Mutations in a minibinder against a Cytophagales nucleotidyltransferase

The target was a nucleotidyltransferase from Cytophagales, or possibly one domain of it.

Target sequence: MAYDDPNHNVFEIFKRNAVEYMVVGGFAVSYYGDYRKSKTASGHELDKPDLDFWYNPSYENYYRLLNALQELGRDVTRYRDDPAPSPKKSVFKYEFDDYTLDVLPIIKASLKFWEAYTRRKVIEQNGIEIPFISLDDLIQDKQAMGRQKDLADIENLKRNNPPQVS

Starting binder sequence: SEEAKRVVRLLFRRFLLDAAEAGENNLSDAEFRDFFSGTLRFLRRRGLEITAEEFYRGGETVADEVGAAPPNKEKMLRVLEEWLAENLQ

In silico complex, binder last:
Amino acid sequence: MAYDDPNHNVFEIFKRNAVEYMVVGGFAVSYYGDYRKSKTASGHELDKPDLDFWYNPSYENYYRLLNALQELGRDVTRYRDDPAPSPKKSVFKYEFDDYTLDVLPIIKASLKFWEAYTRRKVIEQNGIEIPFISLDDLIQDKQAMGRQKDLADIENLKRNNPPQVS
Amino acid sequence: SEEAKRVVRLLFRRFLLDAAEAGENNLSDAEFRDFFSGTLRFLRRRGLEITAEEFYRGGETVADEVGAAPPNKEKMLRVLEEWLAENLQ
């Protein structure tokens, strides 16, 4: 999926502001699974994609995140002026014309951000780096979520990414 | 200043309560550096100053108030002094 408008290029803005994050949720499933890729290839893909970012809930990264959100056009003044921010609990949910964006400090899987971050998969598309949660960590998160559609996503991911056998 | 001490106590309270909720009993040097950096960023925006000892005392006061173990003094002061040497000289 390509975002040609610099004002709507969320991945470029997050990279430019050095935000530590990973793409999770349905967009990550689409990357790894043919089921979601097949729907995107059909011409109906992503009338309005839902983007879920898991961010490093450190104080340093929190302010980098605020800078990125400000560049995306959101008023972050109340967060910058808060003398007692809680990065580990701060959730940001925005609807844009071309996508929705959820930025979360935690996922359902019992994983530490920094450990998952070392396993991340960075993919370059059209000169833009997109950091995805690893396949194994994505499966763990879907297992922890446990909805019927999440279980279906796990089945498709495993089918399309079988373990290597020597 | 008195306002800096007040801000530090508010930030320490949030930090210690969040750590307790996450089940973090031993905070790493990186976690202390991150916390100090965030606190100093806020203070600098307001032109406020605080000494390392005043910062530590804020932590002691808050830990007592919330019923948490106080931060390890030697570890915290070492991390603070290292941070200050890197960023204020």
């Amino acid at each position: 999926m390509a975002y040609d408008d610099p004002n709507h290029n969320v991945f470029e803005i997050f990279k430019r502001n050095a935000v530590e994050y990973m793409v999770v949720g349905g967009f990550a499933v689409s990357y790894y699974g043919d089921y979601r890729k097949s729907k995107t290839a059909s011409g109906h893909e992503l009338d309005k994609p839902d983007l879920d970012f898991w961010y490093n809930p450190s104080y340093e990264n929190y302010y980098r995140l605020l800078n990125a959100l400000q560049e995306l056009g959101r008023d972050v003044t109340r967060y910058r002026d808060d003398p007692a921010p809680s990065p580990k609990k701060s959730v940001f949910k925005y609807e844009f014309d071309d996508y929705t964006l959820d930025v979360l400090p935690i996922i359902k899987a019992s994983l530490k951000f920094w450990e998952a971050y070392t396993r991340r998969k960075v993919i370059e598309q059209n000169g833009i780096e997109i950091p995805f949660i690893s396949l194994d960590d994505l499966i763990q998160d879907k297992q922890a979520m446990g909805r019927q559609k999440d279980l279906a996503d796990i089945e498709n991911l495993k089918r399309n990414n079988p373990p290597q056998v020597s | 200043s008195e306002e800096a001490k007040r801000v530090v106590r508010l930030l320490f309270r949030r930090f210690l309560l969040d750590a307790a909720e996450a089940g973090e009993n031993n905070l790493s040097d990186a976690e202390f550096r991150d916390f100090f950096s965030g606190t100093l960023r806020f203070l600098r925006r307001r032109g406020l100053e605080i000494t390392a000892e005043e910062f530590y005392r804020g932590g002691e006061t808050v830990a007592d108030e919330v019923g948490a173990a106080p931060p390890n003094k030697e570890k915290m002061l070492r991390v603070l002094e290292e941070w200050l040497a890197e960023n204020l000289q």

All structures and binding effects described here were computed, and none was measured.

1. D34E, in the binder's second helix, reduced predicted binding relative to the starting design, which served as the first reference. The mutation kept the negative charge and lengthened the side chain by a methylene group. Neither binder could be placed reliably on the target, so the decline could not be traced to any contact. The mutation was dropped.

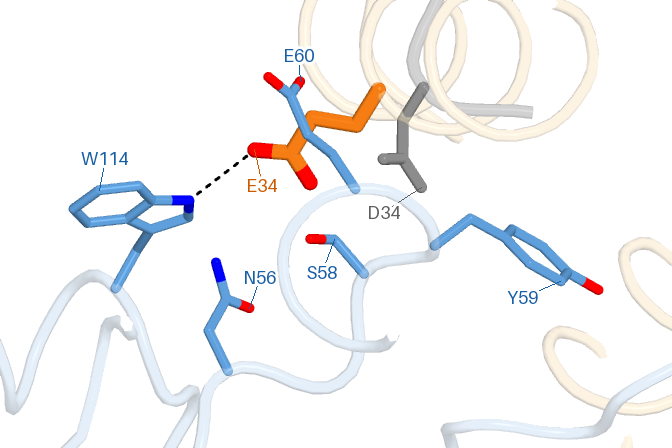
D34E near target Ser58, Tyr59 and Glu60, with the old side chain in gray, the new one in orange and target residues in blue. Dashes in these pictures mark polar contacts in a single prediction; only those that persist from model to model count as bonds in the text.

2. The F15Y mutant ranked worse than the reference. It added a hydroxyl group to an aromatic ring in the first helix, a change that can be costly if the group is buried without a hydrogen-bond partner. The binding mode remained uncertain, however, and offered no way to check this. Phe15 was kept.

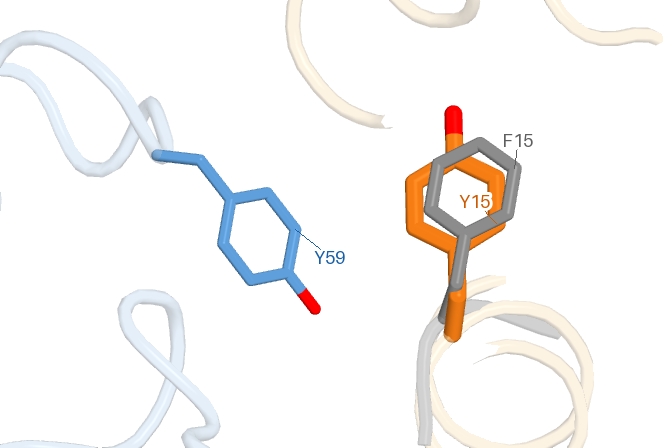
F15Y and target Tyr59.

3. With R14F, the binder came out behind in the prediction. A flexible, positively charged side chain in the first helix gave way to a rigid, nonpolar ring. Once again there was no trustworthy model of the complex to explain the result, and the starting design remained the reference.

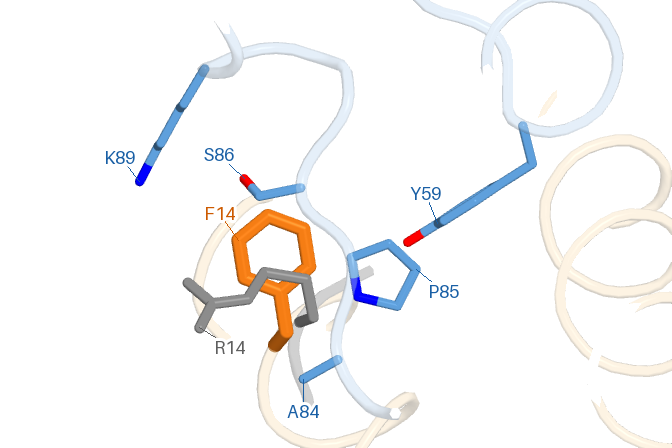
R14F with target Ala84, Pro85, Ser86 and Lys89.

4. N25D greatly improved predicted binding, and this mutant became the reference. The binder now took up a defined position, with both of its first two helices against the target. Yet Asp25, in the loop between them, formed no persistent contact with the target, so the effect was presumably indirect. The added negative charge may have favored an approach to the target's Lys88 and Lys89, or altered the shape of the loop, but the contacts established neither explanation.

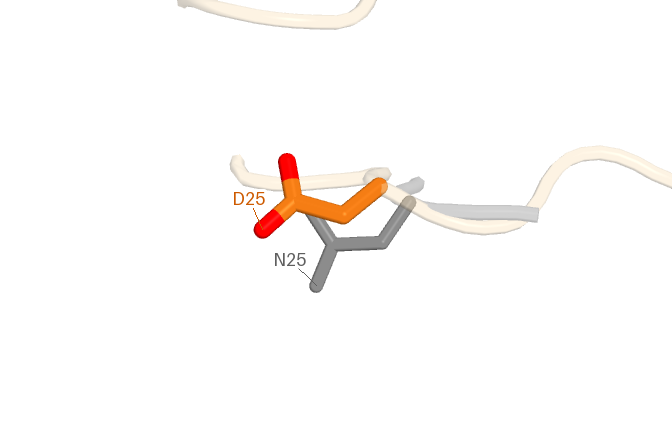
N25D, with no target residue near enough to be shown.

5. The double mutant L10Q/R14L scored far below the new reference. Both positions lie in the first helix, which ran along a proline-rich loop of the target. Leu10 had rested against target Pro83, while Arg14 had lain over Ala84 and Ser86 and donated a hydrogen bond to the Ala84 backbone. Glutamine is a more polar partner for a proline ring, and leucine has no side-chain donor. Either change could have been responsible for the loss of a well-defined complex, and neither was retained.

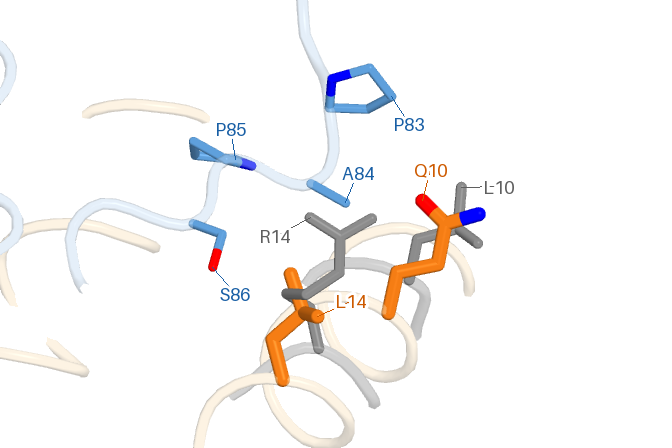
L10Q/R14L beside the target stretch from Pro83 to Ser86.

6. D18E was expected to hurt binding severely. In the reference, Asp18 of the first helix formed a hydrogen bond with target Ser86 and lay against Lys89, with which it made a salt bridge. With glutamate there, the binder no longer had a reliable placement. Because the charge was unchanged, the likely cause was geometry: the shorter side chain seems to have held its carboxylate at the right distance for both partners. Asp18 stayed.

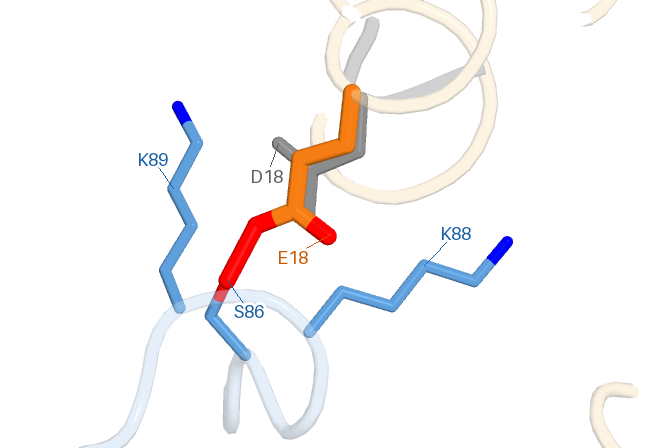
D18E with target Ser86, Lys88 and Lys89.

7. Predicted binding was sharply reduced by E21L/F35W. Glu21, in the first helix, had also formed a salt bridge with target Lys89, and Phe35, in the second, had pressed against target Tyr59. Leucine cannot pair with a charge, and the larger ring of tryptophan may have crowded the tyrosine. The mutant gave no dependable binding mode, so the two effects could not be separated, and both mutations were discarded.

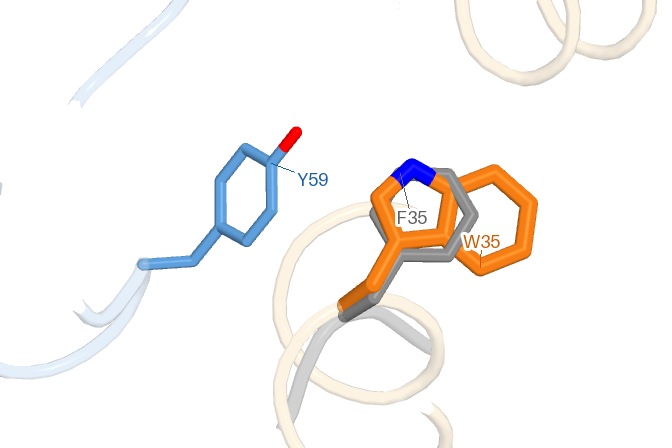
F35W and target Tyr59.

8. L10F/F42G ranked far worse than the reference. Both original residues had met target Pro83, Leu10 from the first helix and Phe42 from the second, and Phe42 had also covered Asp81 and Asp82. Glycine removed that aromatic surface entirely and tends to destabilize helices, while phenylalanine at position 10 added bulk in a different place. The position of the binder became uncertain. Loss of the ring at 42 was a plausible cause, though it was not tested alone, and the reference was unchanged.

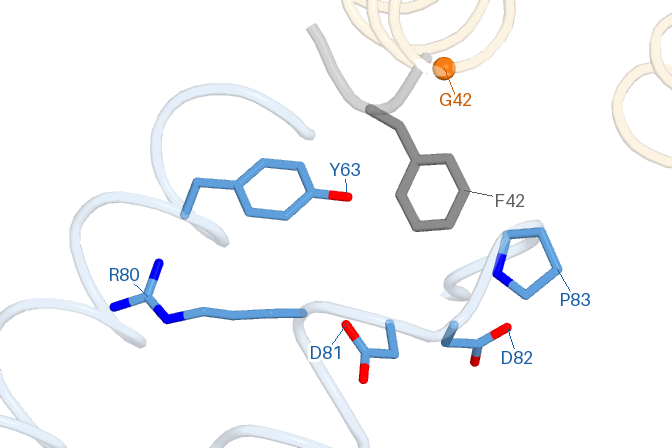
F42G with target Tyr63 and the stretch from Arg80 to Pro83.

9. The D18E/E21Q mutant came out far behind in the prediction and was not carried forward. It altered both acidic residues that had paired with target Lys89, lengthening one and neutralizing the other, and no reliable complex emerged. Glutamine can form hydrogen bonds but not a salt bridge. However, D18E had already produced a large decline by itself in mutant 6, so this result said little about the separate value of Glu21.

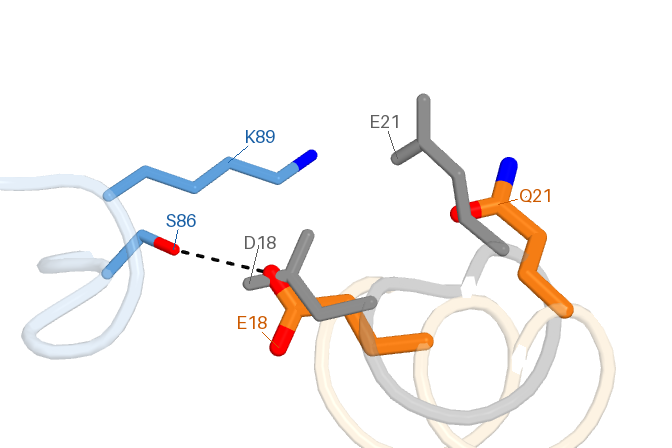
D18E/E21Q with target Ser86 and Lys89.

10. L11A/R41Q scored far above the reference and replaced it. Leu11, in the first helix, had lain against target Pro83, Ala84 and Pro85, whereas alanine only grazed Pro83 and Ala84. In the second helix, Arg41 had brushed target Tyr63, and glutamine made no lasting contact. Binder Arg46 also lost a hydrogen bond to the backbone of target Arg80. The contacts thus diminished and did not account for the gain. A smaller residue at 11 may have let the helix sit more comfortably against the stiff proline loop, or removing the charge at 41 may have helped, but neither mutation could be credited alone.

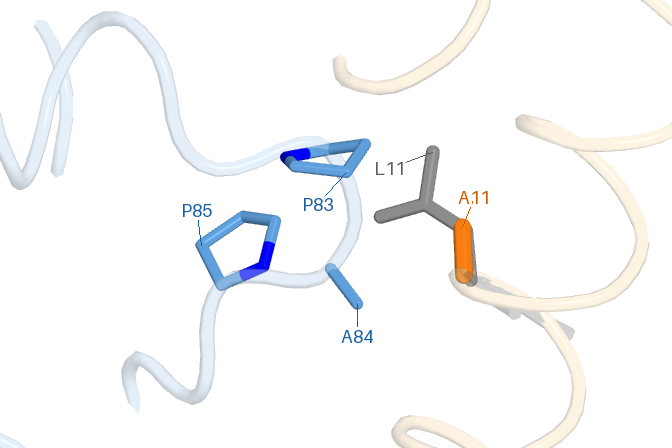
L11A facing target Pro83, Ala84 and Pro85.

11. F42Y/R45F, with both mutations in the second helix, reduced predicted binding. Tyr42 preserved the contacts of phenylalanine with target Asp81, Asp82 and Pro83 and added a hydrogen bond to the Asp81 backbone. At position 45, arginine's hydrogen bond to the backbone of target Arg80 was exchanged for a ring leaning on that residue. The binder's neighboring Arg46 lost both its close contact and its salt bridge with Asp81. The polar interactions given up at this acidic patch may have outweighed the one gained, and the pair was set aside.

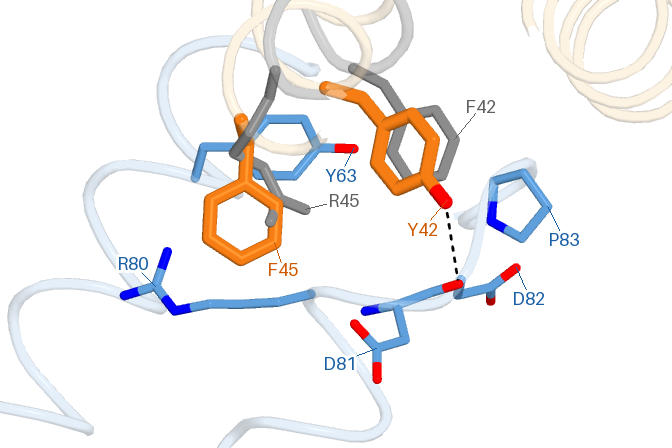
F42Y/R45F with target Tyr63, Arg80, Asp81, Asp82 and Pro83.

12. F15W/F42R was expected to hurt binding substantially. Trp15 lay against target Tyr59, as Phe15 had. Arg42, despite its positive charge, did not engage the target aspartates that phenylalanine had covered. It lay instead along Tyr63, Pro83 and Pro85 and formed a hydrogen bond with the Pro83 backbone. Binder Arg45 lost its hydrogen bond to the Arg80 backbone, and Arg46 let go of Asp81, salt bridge included. This suggested that the second helix had loosened its hold on the acidic patch, although the larger ring at 15 may also have contributed. Neither mutation was kept.

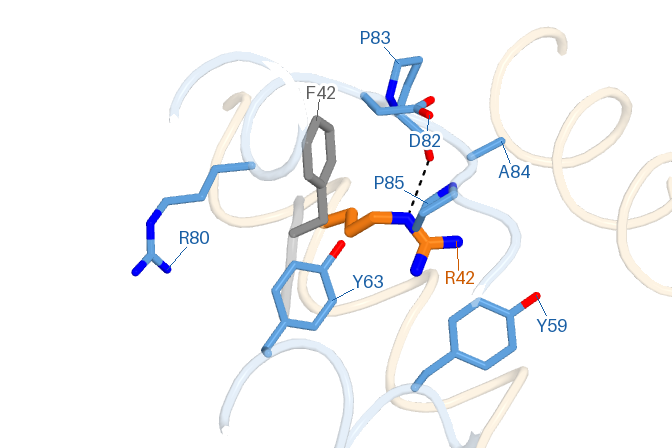
F42R among target Tyr63, Asp82, Pro83 and Pro85.

13. Predicted binding was improved by V7I/G38A, which became the reference. Each mutation added a single carbon. Ile7, in the first helix, kept valine's contact with target Pro83. In the second helix, Gly38 had only skimmed target Tyr59 and Tyr63, whereas alanine settled against Tyr59. Elsewhere, binder Asp18 gained contact with Lys88, while Arg45 lost its hydrogen bond to the Arg80 backbone and Arg46 no longer lay closely against Asp81, though that salt bridge survived. Filling a small gap beside the tyrosine with a helix-favoring residue may explain the gain, but the share due to each mutation was unknown.

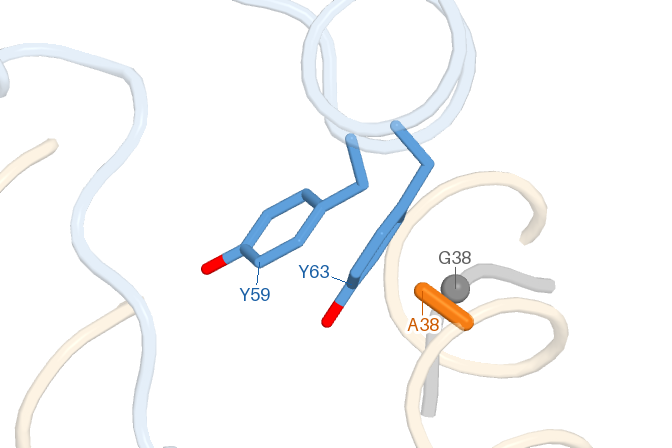
G38A with target Tyr59 and Tyr63.

14. R14Y/A22N, in the first helix, ranked much worse. Arg14 had spanned target Ala84 and Ser86, at the price of sitting near the positive charge of Lys89. Tyrosine removed that repulsion but reached only Ala84. Asn22 made the same glancing contact with target Lys88 as alanine had, and binder Asp18 lost its contact with that lysine. Arginine's long, flexible side chain may follow this loop better than the alternatives, in keeping with the earlier mutants carrying phenylalanine or leucine there. Asparagine's low helix propensity could also have played a part. The reference stood.

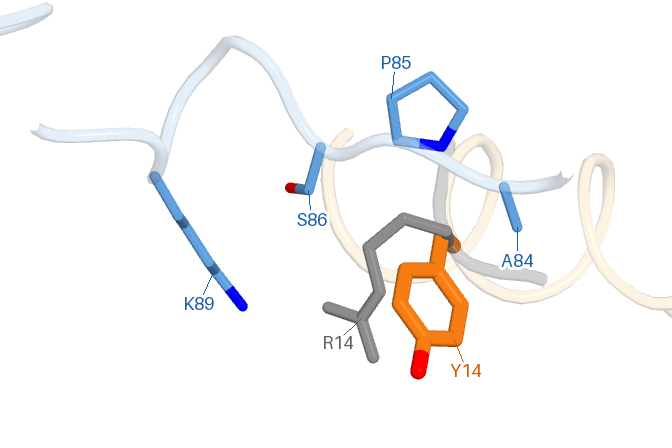
R14Y with target Ala84, Pro85, Ser86 and Lys89.

15. The A19W/D34L mutant scored well below the reference, by a large margin. In the first helix, Ala19 had just reached target Lys88, and tryptophan made fuller contact with both Lys88 and Tyr59. Asp34 had lain against Ser58 and Tyr59 and formed hydrogen bonds with the backbone of Tyr59 and Glu60, at the start of a target helix. Leucine touched Tyr59 and Glu60 and removed the clash of negative charges with Glu60, but could not make those bonds. Binder Ala11 and Ala22 gained contact with Ala84 and Lys88, respectively, and Arg14 bonded to the Ala84 backbone and moved clear of Lys89. Meanwhile, Ala38 left Tyr59 and Phe42 left Asp81. The binder appeared to have shifted toward its first helix at the expense of the second, whether through the bulk of tryptophan or the loss of aspartate. Both mutations were dropped.

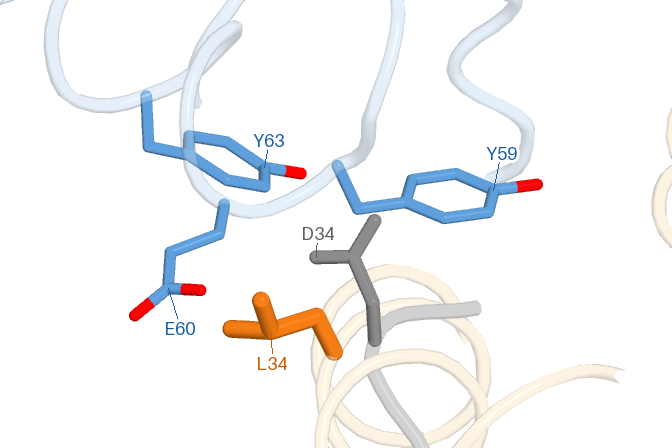
D34L with target Tyr59, Glu60 and Tyr63, the old binder superimposed on the new pose.

The best design overall was mutant 13, which carried V7I/L11A/N25D/G38A/R41Q. Its predicted binding was greatly improved over that of the starting design, and its interface was modelled with confidence.

Final binder sequence: SEEAKRIVRLAFRRFLLDAAEAGEDNLSDAEFRDFFSATLQFLRRRGLEITAEEFYRGGETVADEVGAAPPNKEKMLRVLEEWLAENLQ

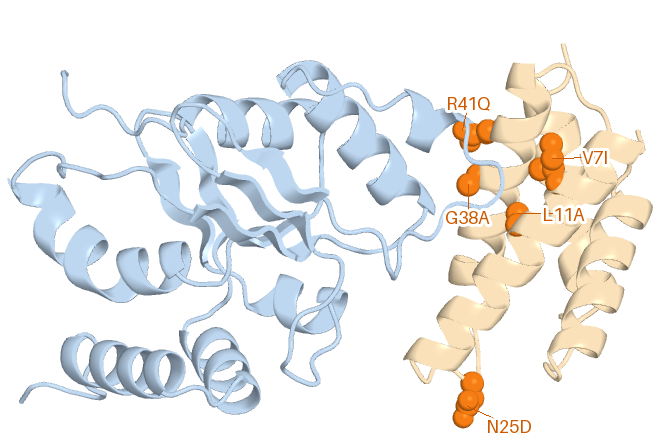
The final complex, with the target in pale blue, the binder in pale orange and the side chains that differ from the start as orange spheres.

The predictions favored acidic binder residues facing the target's lysines: a short aspartate at 18 for Ser86 and Lys89, and glutamates at 21 and 24 for Lys89 and Lys88. Aspartate at 25 was strongly favored without making a lasting contact. Along the target's proline-rich loop, the preferred arrangement had Ile7 and Phe42 against Pro83, a small residue at 11, and Arg14 across Ala84 and Ser86. Arg46 paired with target Asp81 and bonded to the Arg80 backbone. Target Tyr59 was best served by Phe15, Phe35 and a small alanine at 38, with Asp34 bonding to the backbone where that target helix begins.

The predictions argued against lengthening Asp18 or Asp34, adding a hydroxyl to Phe15, or exchanging Arg14 for a ring. With less certainty, since these mutations came in pairs, they also disfavored replacing Phe42, removing the acid at 21 or 34, and placing tryptophan around target Tyr59. A close fit and well-placed polar groups generally ranked better than added bulk, even when the larger side chain touched more of the target.